Side-chain replacements in a minibinder against a NusG-like domain

The starting design is a 63-residue binder of two helices, set against a NusG-like N-terminal domain-containing protein from an Acidobacteriota bacterium. All structures and binding effects described here are computed, and none has been measured.

Target sequence: MNDQRQCSSTSWYVIRTHPRQEFRAEQNLAAGAIDVFLPKMRARRPHRCASAEATPLFPQYLFGRFDLEARLRDVMFTRGVQAPVRVGDQLATVDDAVVVFLRGRMDGDGLIRVGEPLRPGERVIIENGPFAALLGVVERVFPERERVLVLLAAIRAPVRVELAVDSVRRLPTSAA

Starting binder sequence: NIEELIKAIKREIRKNERLLKKVRARSKKIGGSPEYKEIEKELEEELKILQKALKLLEILASS

Predicted complex (target, then binder):
């Protein structure tokens, strides 16, 4: 009895797709009952805000969780898939924690918040300067100057500071 | 491309390290805070995950 092959061969694997076929590969893998995760982010569109256009976070890569011995051939022959990624003789894997982390960064549209501008009302922490490590709420954004007005929280009086957008970090949603 | 993503992740790791140091100093100065302890834990976990993601991407870039 060899339980090692069944237990140890199910992991998140890195899958390389053909160029610009990431969404096709995602759909086809999912149709074959592969647990697939294609990290996506919002594409930039200055004049179009009705719906976000999604783009892959890692161009030509997605992740699939499957039993290697049972499903590798199915994955390899899925339309849009070029090949699973290898490191030496082994397939490249993704730590479950990385997948969980990326999923936790998804917004209500299922897109990962990377490079998105700050919005009024967002909770932030200040990363540098004399106000480093203070908490605040974005009050106003000045996109053309790449500046943001932050209302400092938990201070005796309301204090507003204008900071570079690169000096603040959006806090994750702390309460479910 | 992968190389630009590696640079972005390295930059993010450095930002997390600097902020974690400042958050720890601030938390000590105010005598501890559940808010800051939660932020510390989230930054520590994020840093570990970013380092794992960086390691994977560096392997992919070299293959």
């Amino acid at each position: 009895m060899n339980d090692q092959r069944q237990c140890s061969s199910t992991s998140w694997y890195v899958i390389r797709t053909h160029p610009r076929q990431e969404f096709r590969a995602e759909q086809n893998l999912a149709a074959g009952a592969i647990d697939v995760f294609l990290p996506k982010m919002r594409a930039r569109r200055p004049h179009r805000c009705a719906s976000a256009e999604a783009t892959p976070l890692f161009p030509q890569y997605l992740f699939g969780r499957f039993d290697l011995e049972a499903r590798l051939r199915d994955v390899m022959f899925t339309r849009g898939v070029q090949a699973p990624v290898r490191v030496g003789d082994q397939l490249a894997t993704v730590d479950d924690a990385v997948v969980v982390f990326l999923r936790g960064r998804m917004d209500g549209d299922g897109l990962i918040r990377v490079g998105e501008p700050l919005r009024p009302g967002e909770r932030v922490i200040i990363e540098n300067g004399p106000f480093a490590a203070l908490l605040g709420v974005v009050e106003r954004v000045f996109p053309e100057r790449e500046r943001v007005l932050v209302l400092l929280a938990a201070i005796r009086a309301p204090v507003r500071v204008e900071l570079a957008v690169d000096s603040v970090r959006r806090l994750p949603t702390s309460a479910a | 491309n992968i190389e630009e993503l590696i640079k972005a992740i390295k930059r993010e790791i450095r930002k997390n390290e600097r902020l974690l140091k400042k958050v720890r100093a601030r938390s000590k100065k105010i005598g501890g805070s559940p808010e800051y302890k939660e932020i510390e834990k989230e930054l520590e976990e994020e840093l570990k995950i970013l380092q794992k993601a960086l390691k994977l991407l560096e392997i992919l870039a070299s293959s």

The binder's ends lie near the target's Phe58 and Tyr61, and its second helix passes Val98 and Phe101. Farther along, both helices meet the region around the target's Ile125, while the binder's Glu46 pairs with the target's Arg105 and Arg169. Below, replaced residues are the binder's and their partners are the target's. Each design is built on, and compared with, the best design so far.

The first design combines L5W, E12K and L19E. Leu5 rests on Phe58, Glu12 grazes Arg169, and Leu19 lies against Ile125 and Glu127. If these replacements are made, binding is likely to be poorer, and the starting design stays. No reliable pose emerges. Like charges near Arg169 and Glu127 may be responsible, but the three effects cannot be separated.

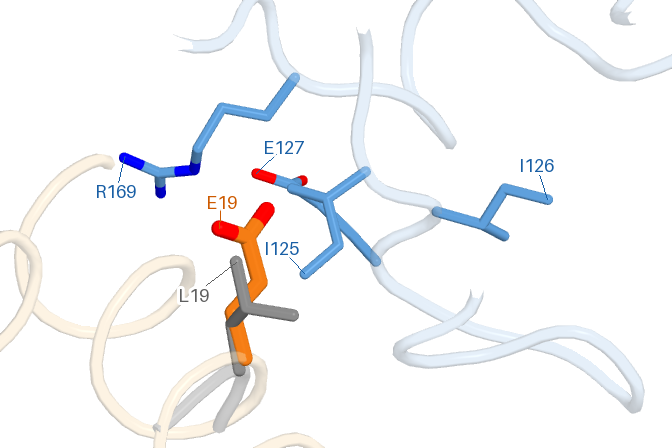
L19E overlaid on the earlier pose near Ile125, Glu127 and Arg169, with the old side chain gray, the new one orange and target residues blue. The close-ups each come from a single predicted structure, whose polar contacts are dashed; the discussion ignores those that don't recur across predictions.

Next come E12M, K15V and E35D. Glu12 grazes Arg169, Lys15 grazes Glu127 and Asp166, and Glu35 pairs with Arg123 and touches Leu135. With these in place, the target is predicted to be engaged about as well, and none is kept. Met12 brushes Phe101 and Arg105, and Val15 meets Glu127. Asp35 loses Leu135 but retains the salt bridge, so a shorter acid may suffice.

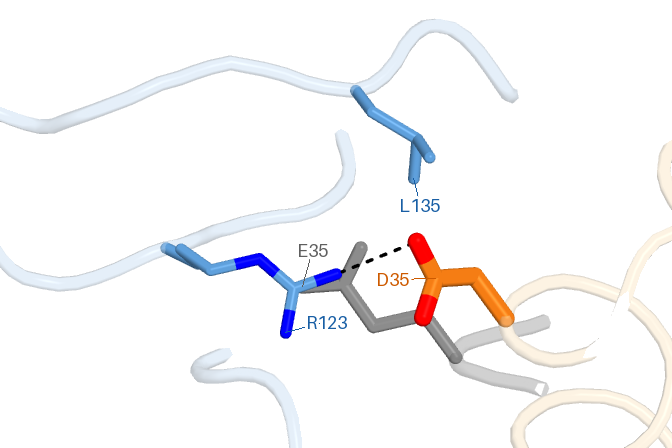
E35D beside Arg123 and Leu135.

V23M and E46S alter a valine just reaching Ile125 and Ala133, and the glutamate that touches Phe101 and pairs with Arg105 and Arg169. Together they have a neutral predicted influence on binding and are set aside. Met23 settles on Ile125 as the binder's Ile39 leaves it, and Ser46 has no steady partner. Either the salt bridges are dispensable or the methionine offsets their loss.

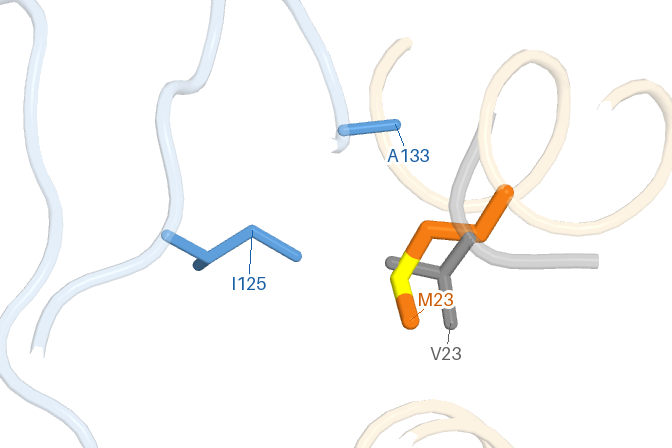
V23M beside Ile125 and Ala133.

E42H and L60I replace a glutamate on Pro172 and a leucine on Tyr61 and Val85. If they are introduced, binding is expected to improve, and both are carried forward. His42 still meets Pro172, while Ile60 keeps Tyr61 and exchanges Val85 for Val14. Its different branching may suit this nonpolar patch, though either replacement could account for the gain.

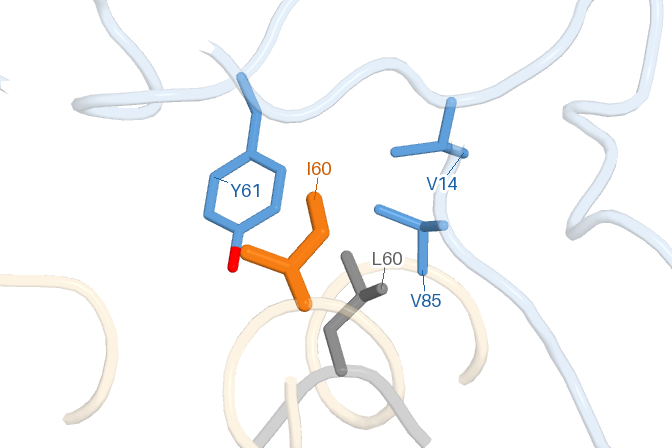
L60I among Val14, Tyr61 and Val85.

L19F alone enlarges a leucine now touching Ile125, Glu127 and Arg169. The variant shows reduced predicted binding, so leucine stays. The ring adds Ile126 and Ala133 but loses Arg169. A broad, rigid side chain may fit less comfortably here despite its wider reach.

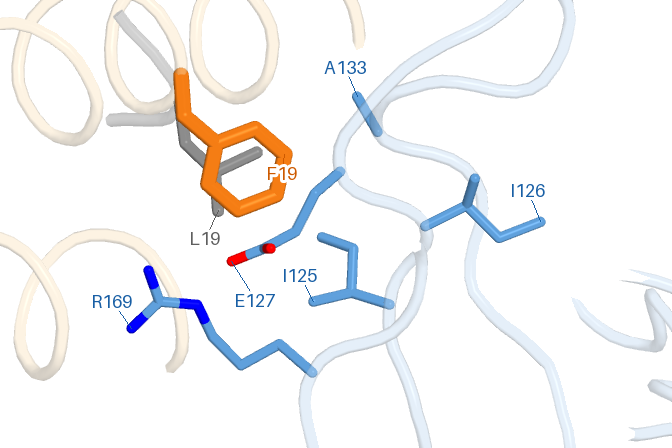
L19F among Ile125, Ile126, Glu127, Ala133 and Arg169.

V23K, E46R and I60K affect the valine near Ile125 and Ala133, the glutamate paired with Arg105 and Arg169, and the isoleucine on Val14 and Tyr61. Our model suggests that they greatly hinder recognition, and they are dropped. The binder finds no dependable placement. Arginine facing arginines and lysines against nonpolar surfaces are all plausible causes.

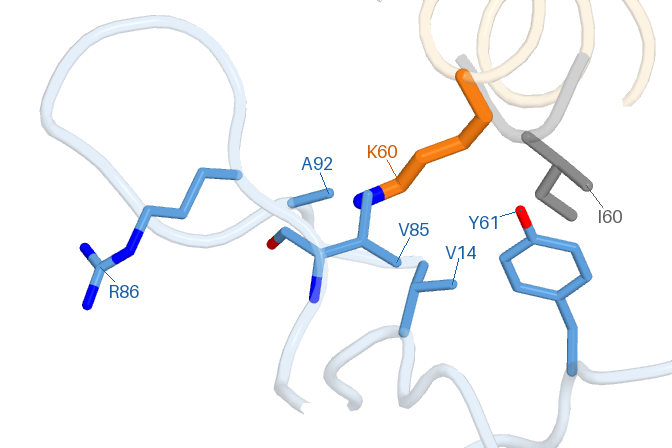
I60K overlaid on the earlier pose near Val14, Tyr61 and Val85.

Another design combines Y36M, L56R and S63E. Tyr36 hydrogen-bonds to the Ala133 backbone and touches Leu135, Leu56 lies on Phe63 and Val94, and Ser63 hydrogen-bonds to Tyr61. If these replacements are made, binding is likely to be much poorer, and none is retained. The pose is again uncertain. A charge on Leu56's hydrophobic patch could be costly, as could the lost hydrogen-bonding groups.

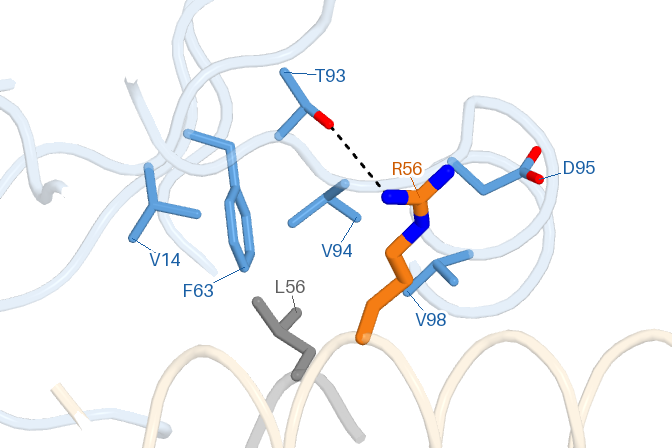
L56R near Phe63, Val94 and Asp95.

K22R and L43F alter a lysine that hydrogen-bonds to the Glu127 backbone and touches Ala132, and a leucine barely reaching Arg169. With both in place, predicted engagement is about the same, and neither is adopted. Arg22 preserves the lysine's contacts, as suits another long hydrogen-bond donor. Phe43 meets Ile125, Arg169 and Leu171 without evident benefit.

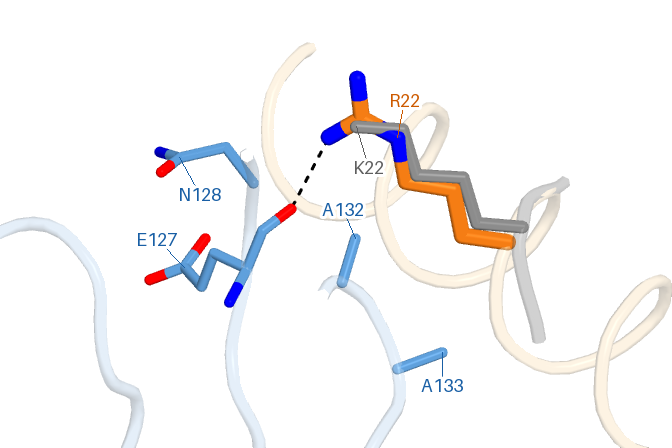
K22R beside Glu127 and Ala132.

L19F returns with I49V, replacing the leucine on Ile125, Glu127 and Arg169 and an isoleucine on Ala97, Val98 and Phe101. The pair disfavors binding in the model and is discarded. Val49 keeps the same partners, while Phe19 again gains Ile126 and loses Arg169. Given its result alone, phenylalanine is the likelier cause.

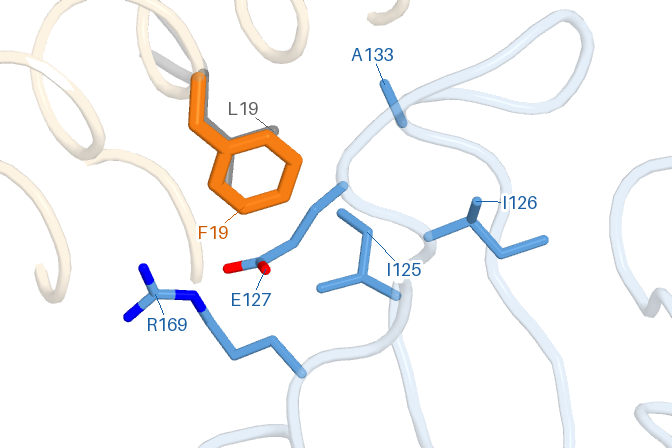
L19F near Ile125, Ile126, Glu127 and Arg169.

I39F and E46D change an isoleucine on Ile125, Leu135 and Leu171, and the glutamate bridging Arg105 and Arg169. If they are introduced, binding is expected to weaken, so neither is kept. Phe39 trades Leu135 for Pro172, Asp46 retains only Arg105, and the binder's Leu19 leaves Ile125. Since the Ser46 design tolerates losing both bridges, disturbed packing around the ring is a reasonable suspect.

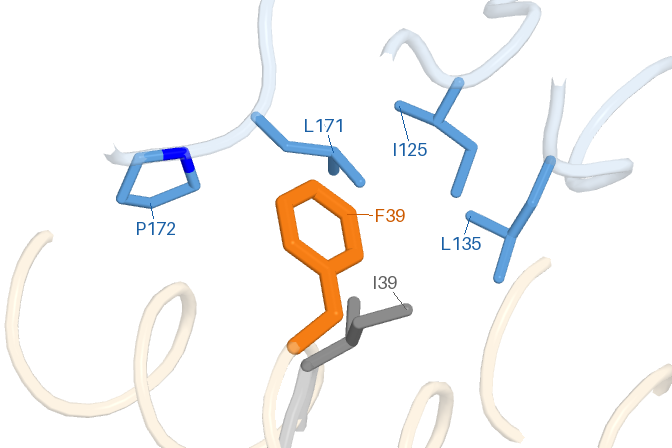
I39F among Ile125, Leu135, Leu171 and Pro172.

L5Y, K15R and E40A replace the leucine on Phe58, a lysine grazing Glu127 and Arg169, and a glutamate with no steady partner. This variant shows improved predicted binding and becomes the best design so far. Tyr5 covers Leu57 as well as Phe58, and Arg15 forms a salt bridge with Glu127 despite the nearby positive Arg169. Both may contribute, while Ala40 makes no lasting contact.

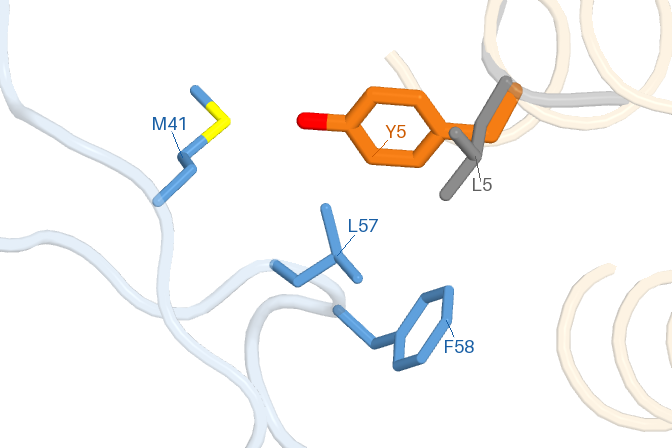
L5Y near Met41, Leu57 and Phe58.

R15H then replaces that arginine between Glu127 and Arg169. Our model suggests that it hinders recognition, and arginine remains. Histidine only brushes the two residues. Shorter and mostly uncharged, it loses the salt bridge, which supports a useful role for that pairing.

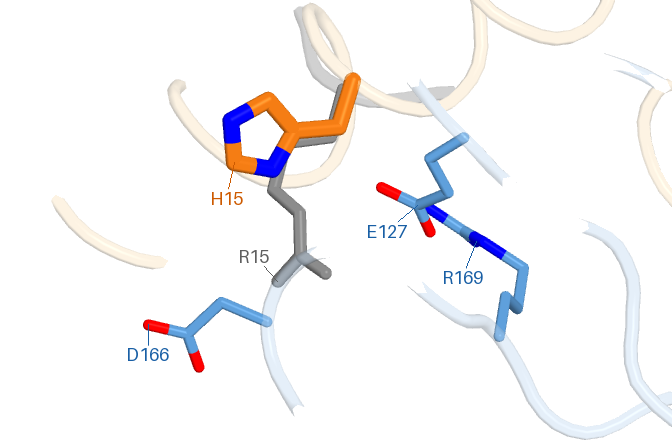
R15H near Glu127, Asp166 and Arg169.

A53V enlarges an alanine that scarcely reaches Val98. If it is made, binding is likely to be much better, and it is carried forward. Val53 contacts Val98 and Phe101, probably filling a hydrophobic gap. Elsewhere, the binder's Tyr5 gains Leu111 and Ile112 and its Glu12 pairs with Arg105, suggesting closer seating of the first helix too.

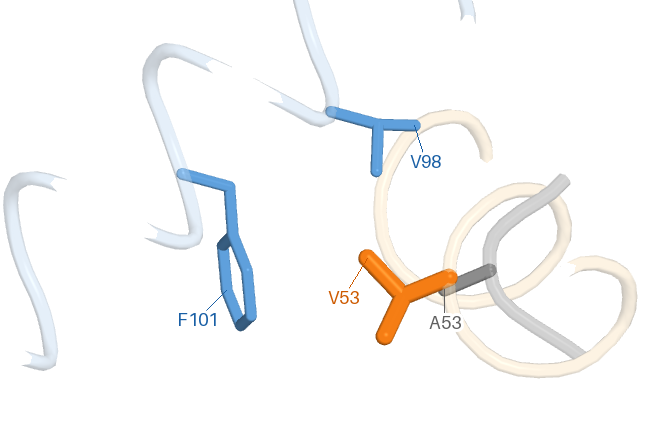
A53V beside Val98 and Phe101.

I9Q puts a polar amide in place of an isoleucine resting on Phe101. With it in place, the target is predicted to be engaged less well, so isoleucine stays. Gln9 has no steady contact, and the contacts just gained by Tyr5 and Glu12 disappear. Nonpolar packing here seems to hold this stretch of helix against the target.

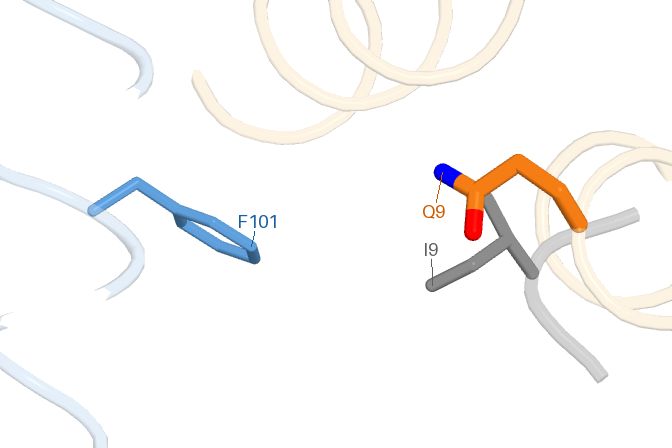
I9Q beside Phe101.

K10E, N16D and I49V replace a lysine without a steady partner, an asparagine hydrogen-bonded to Arg169, and the isoleucine now touching only Phe101. Together they favor binding in the model, and all are retained. Glu10 remains unengaged, Asp16 forms a salt bridge with Arg169, and Val49 meets Ala97 and Phe101. The charge pair is a plausible source of the gain, although it is not tested alone.

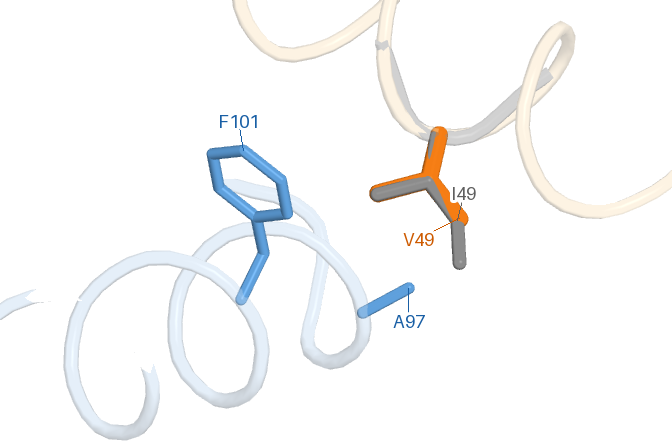
I49V beside Ala97 and Phe101.

Y36F and K52E alter the tyrosine that touches Ala133 and Leu135 and bonds to the Ala133 backbone, and a lysine paired with Asp95. If they are introduced, binding is expected to stay about the same, and they are not adopted. Phe36 keeps only Leu135, and Glu52 merely grazes Val98. The lost polar contacts may matter little, or may be offset as the binder's Arg26 bonds to the Ala132 backbone and its Ile59 reaches Ala92.

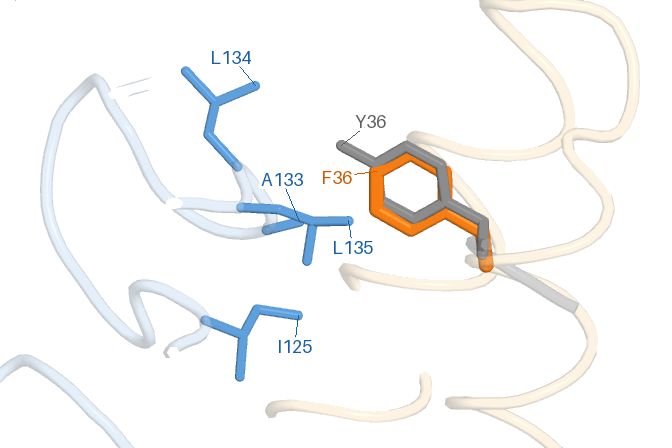
Y36F near Ile125, Ala133 and Leu135.

K22L replaces the lysine that touches Ala132 and bonds to the Glu127 backbone. The variant shows reduced predicted binding, and lysine stays. Leucine keeps Ala132 but cannot make the hydrogen bond, and the binder's Ile39 loses Ile125. Together with the tolerated arginine, this suggests a need for a long donor.

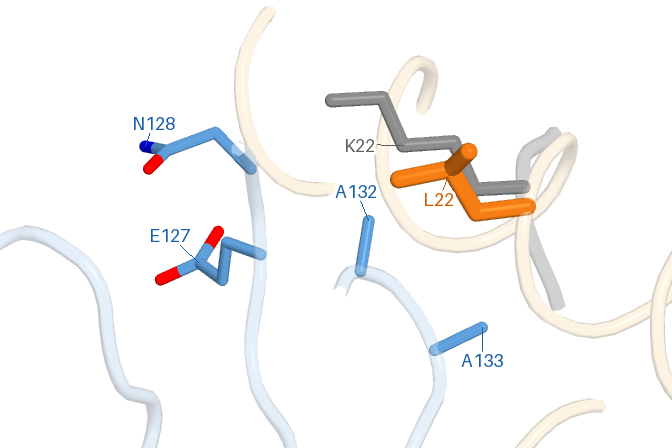
K22L beside Glu127 and Ala132.

The best design overall carries L5Y, K10E, K15R, N16D, E40A, E42H, I49V, A53V and L60I. It is predicted to bind far better than the starting design, with a confidently modelled interface.

Final binder sequence: NIEEYIKAIEREIRRDERLLKKVRARSKKIGGSPEYKEIAKHLEEELKVLQKVLKLLEIIASS

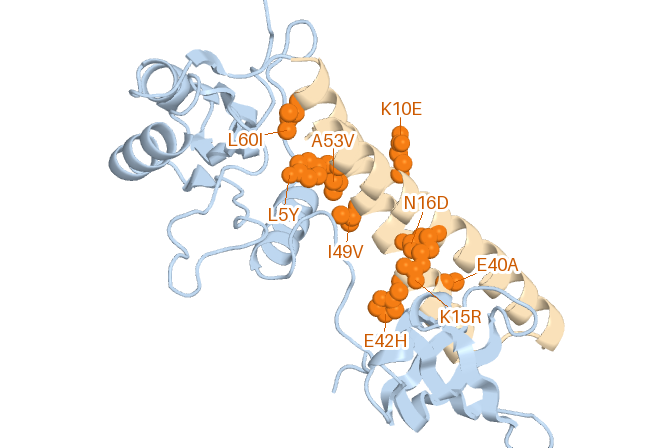
The final complex, with the target pale blue, the binder pale orange and side chains that differ from the start as orange spheres.

The predictions favor a binder that covers the target's Val98 and Phe101 with aliphatic side chains, most clearly Val53 and Ile9, alongside Val49. The favored design also sets Tyr5 against the target's Phe58 and its neighbors, and keeps binder positions 56 and 60 hydrophobic. Around the target's Ile125, leucine at binder position 19 is preferred to phenylalanine, and isoleucine at 39 is the safer choice.

Among polar contacts, the predictions favor arginine at binder position 15 for the target's Glu127, lysine or arginine at 22 for that residue's backbone and, less certainly, aspartate at 16 for the target's Arg169. They argue against glutamine at 9, histidine at 15 and leucine at 22. On evidence from combined replacements only, they also discourage charges on the hydrophobic patches and positive side chains at 12 or 46, which face the target's arginines.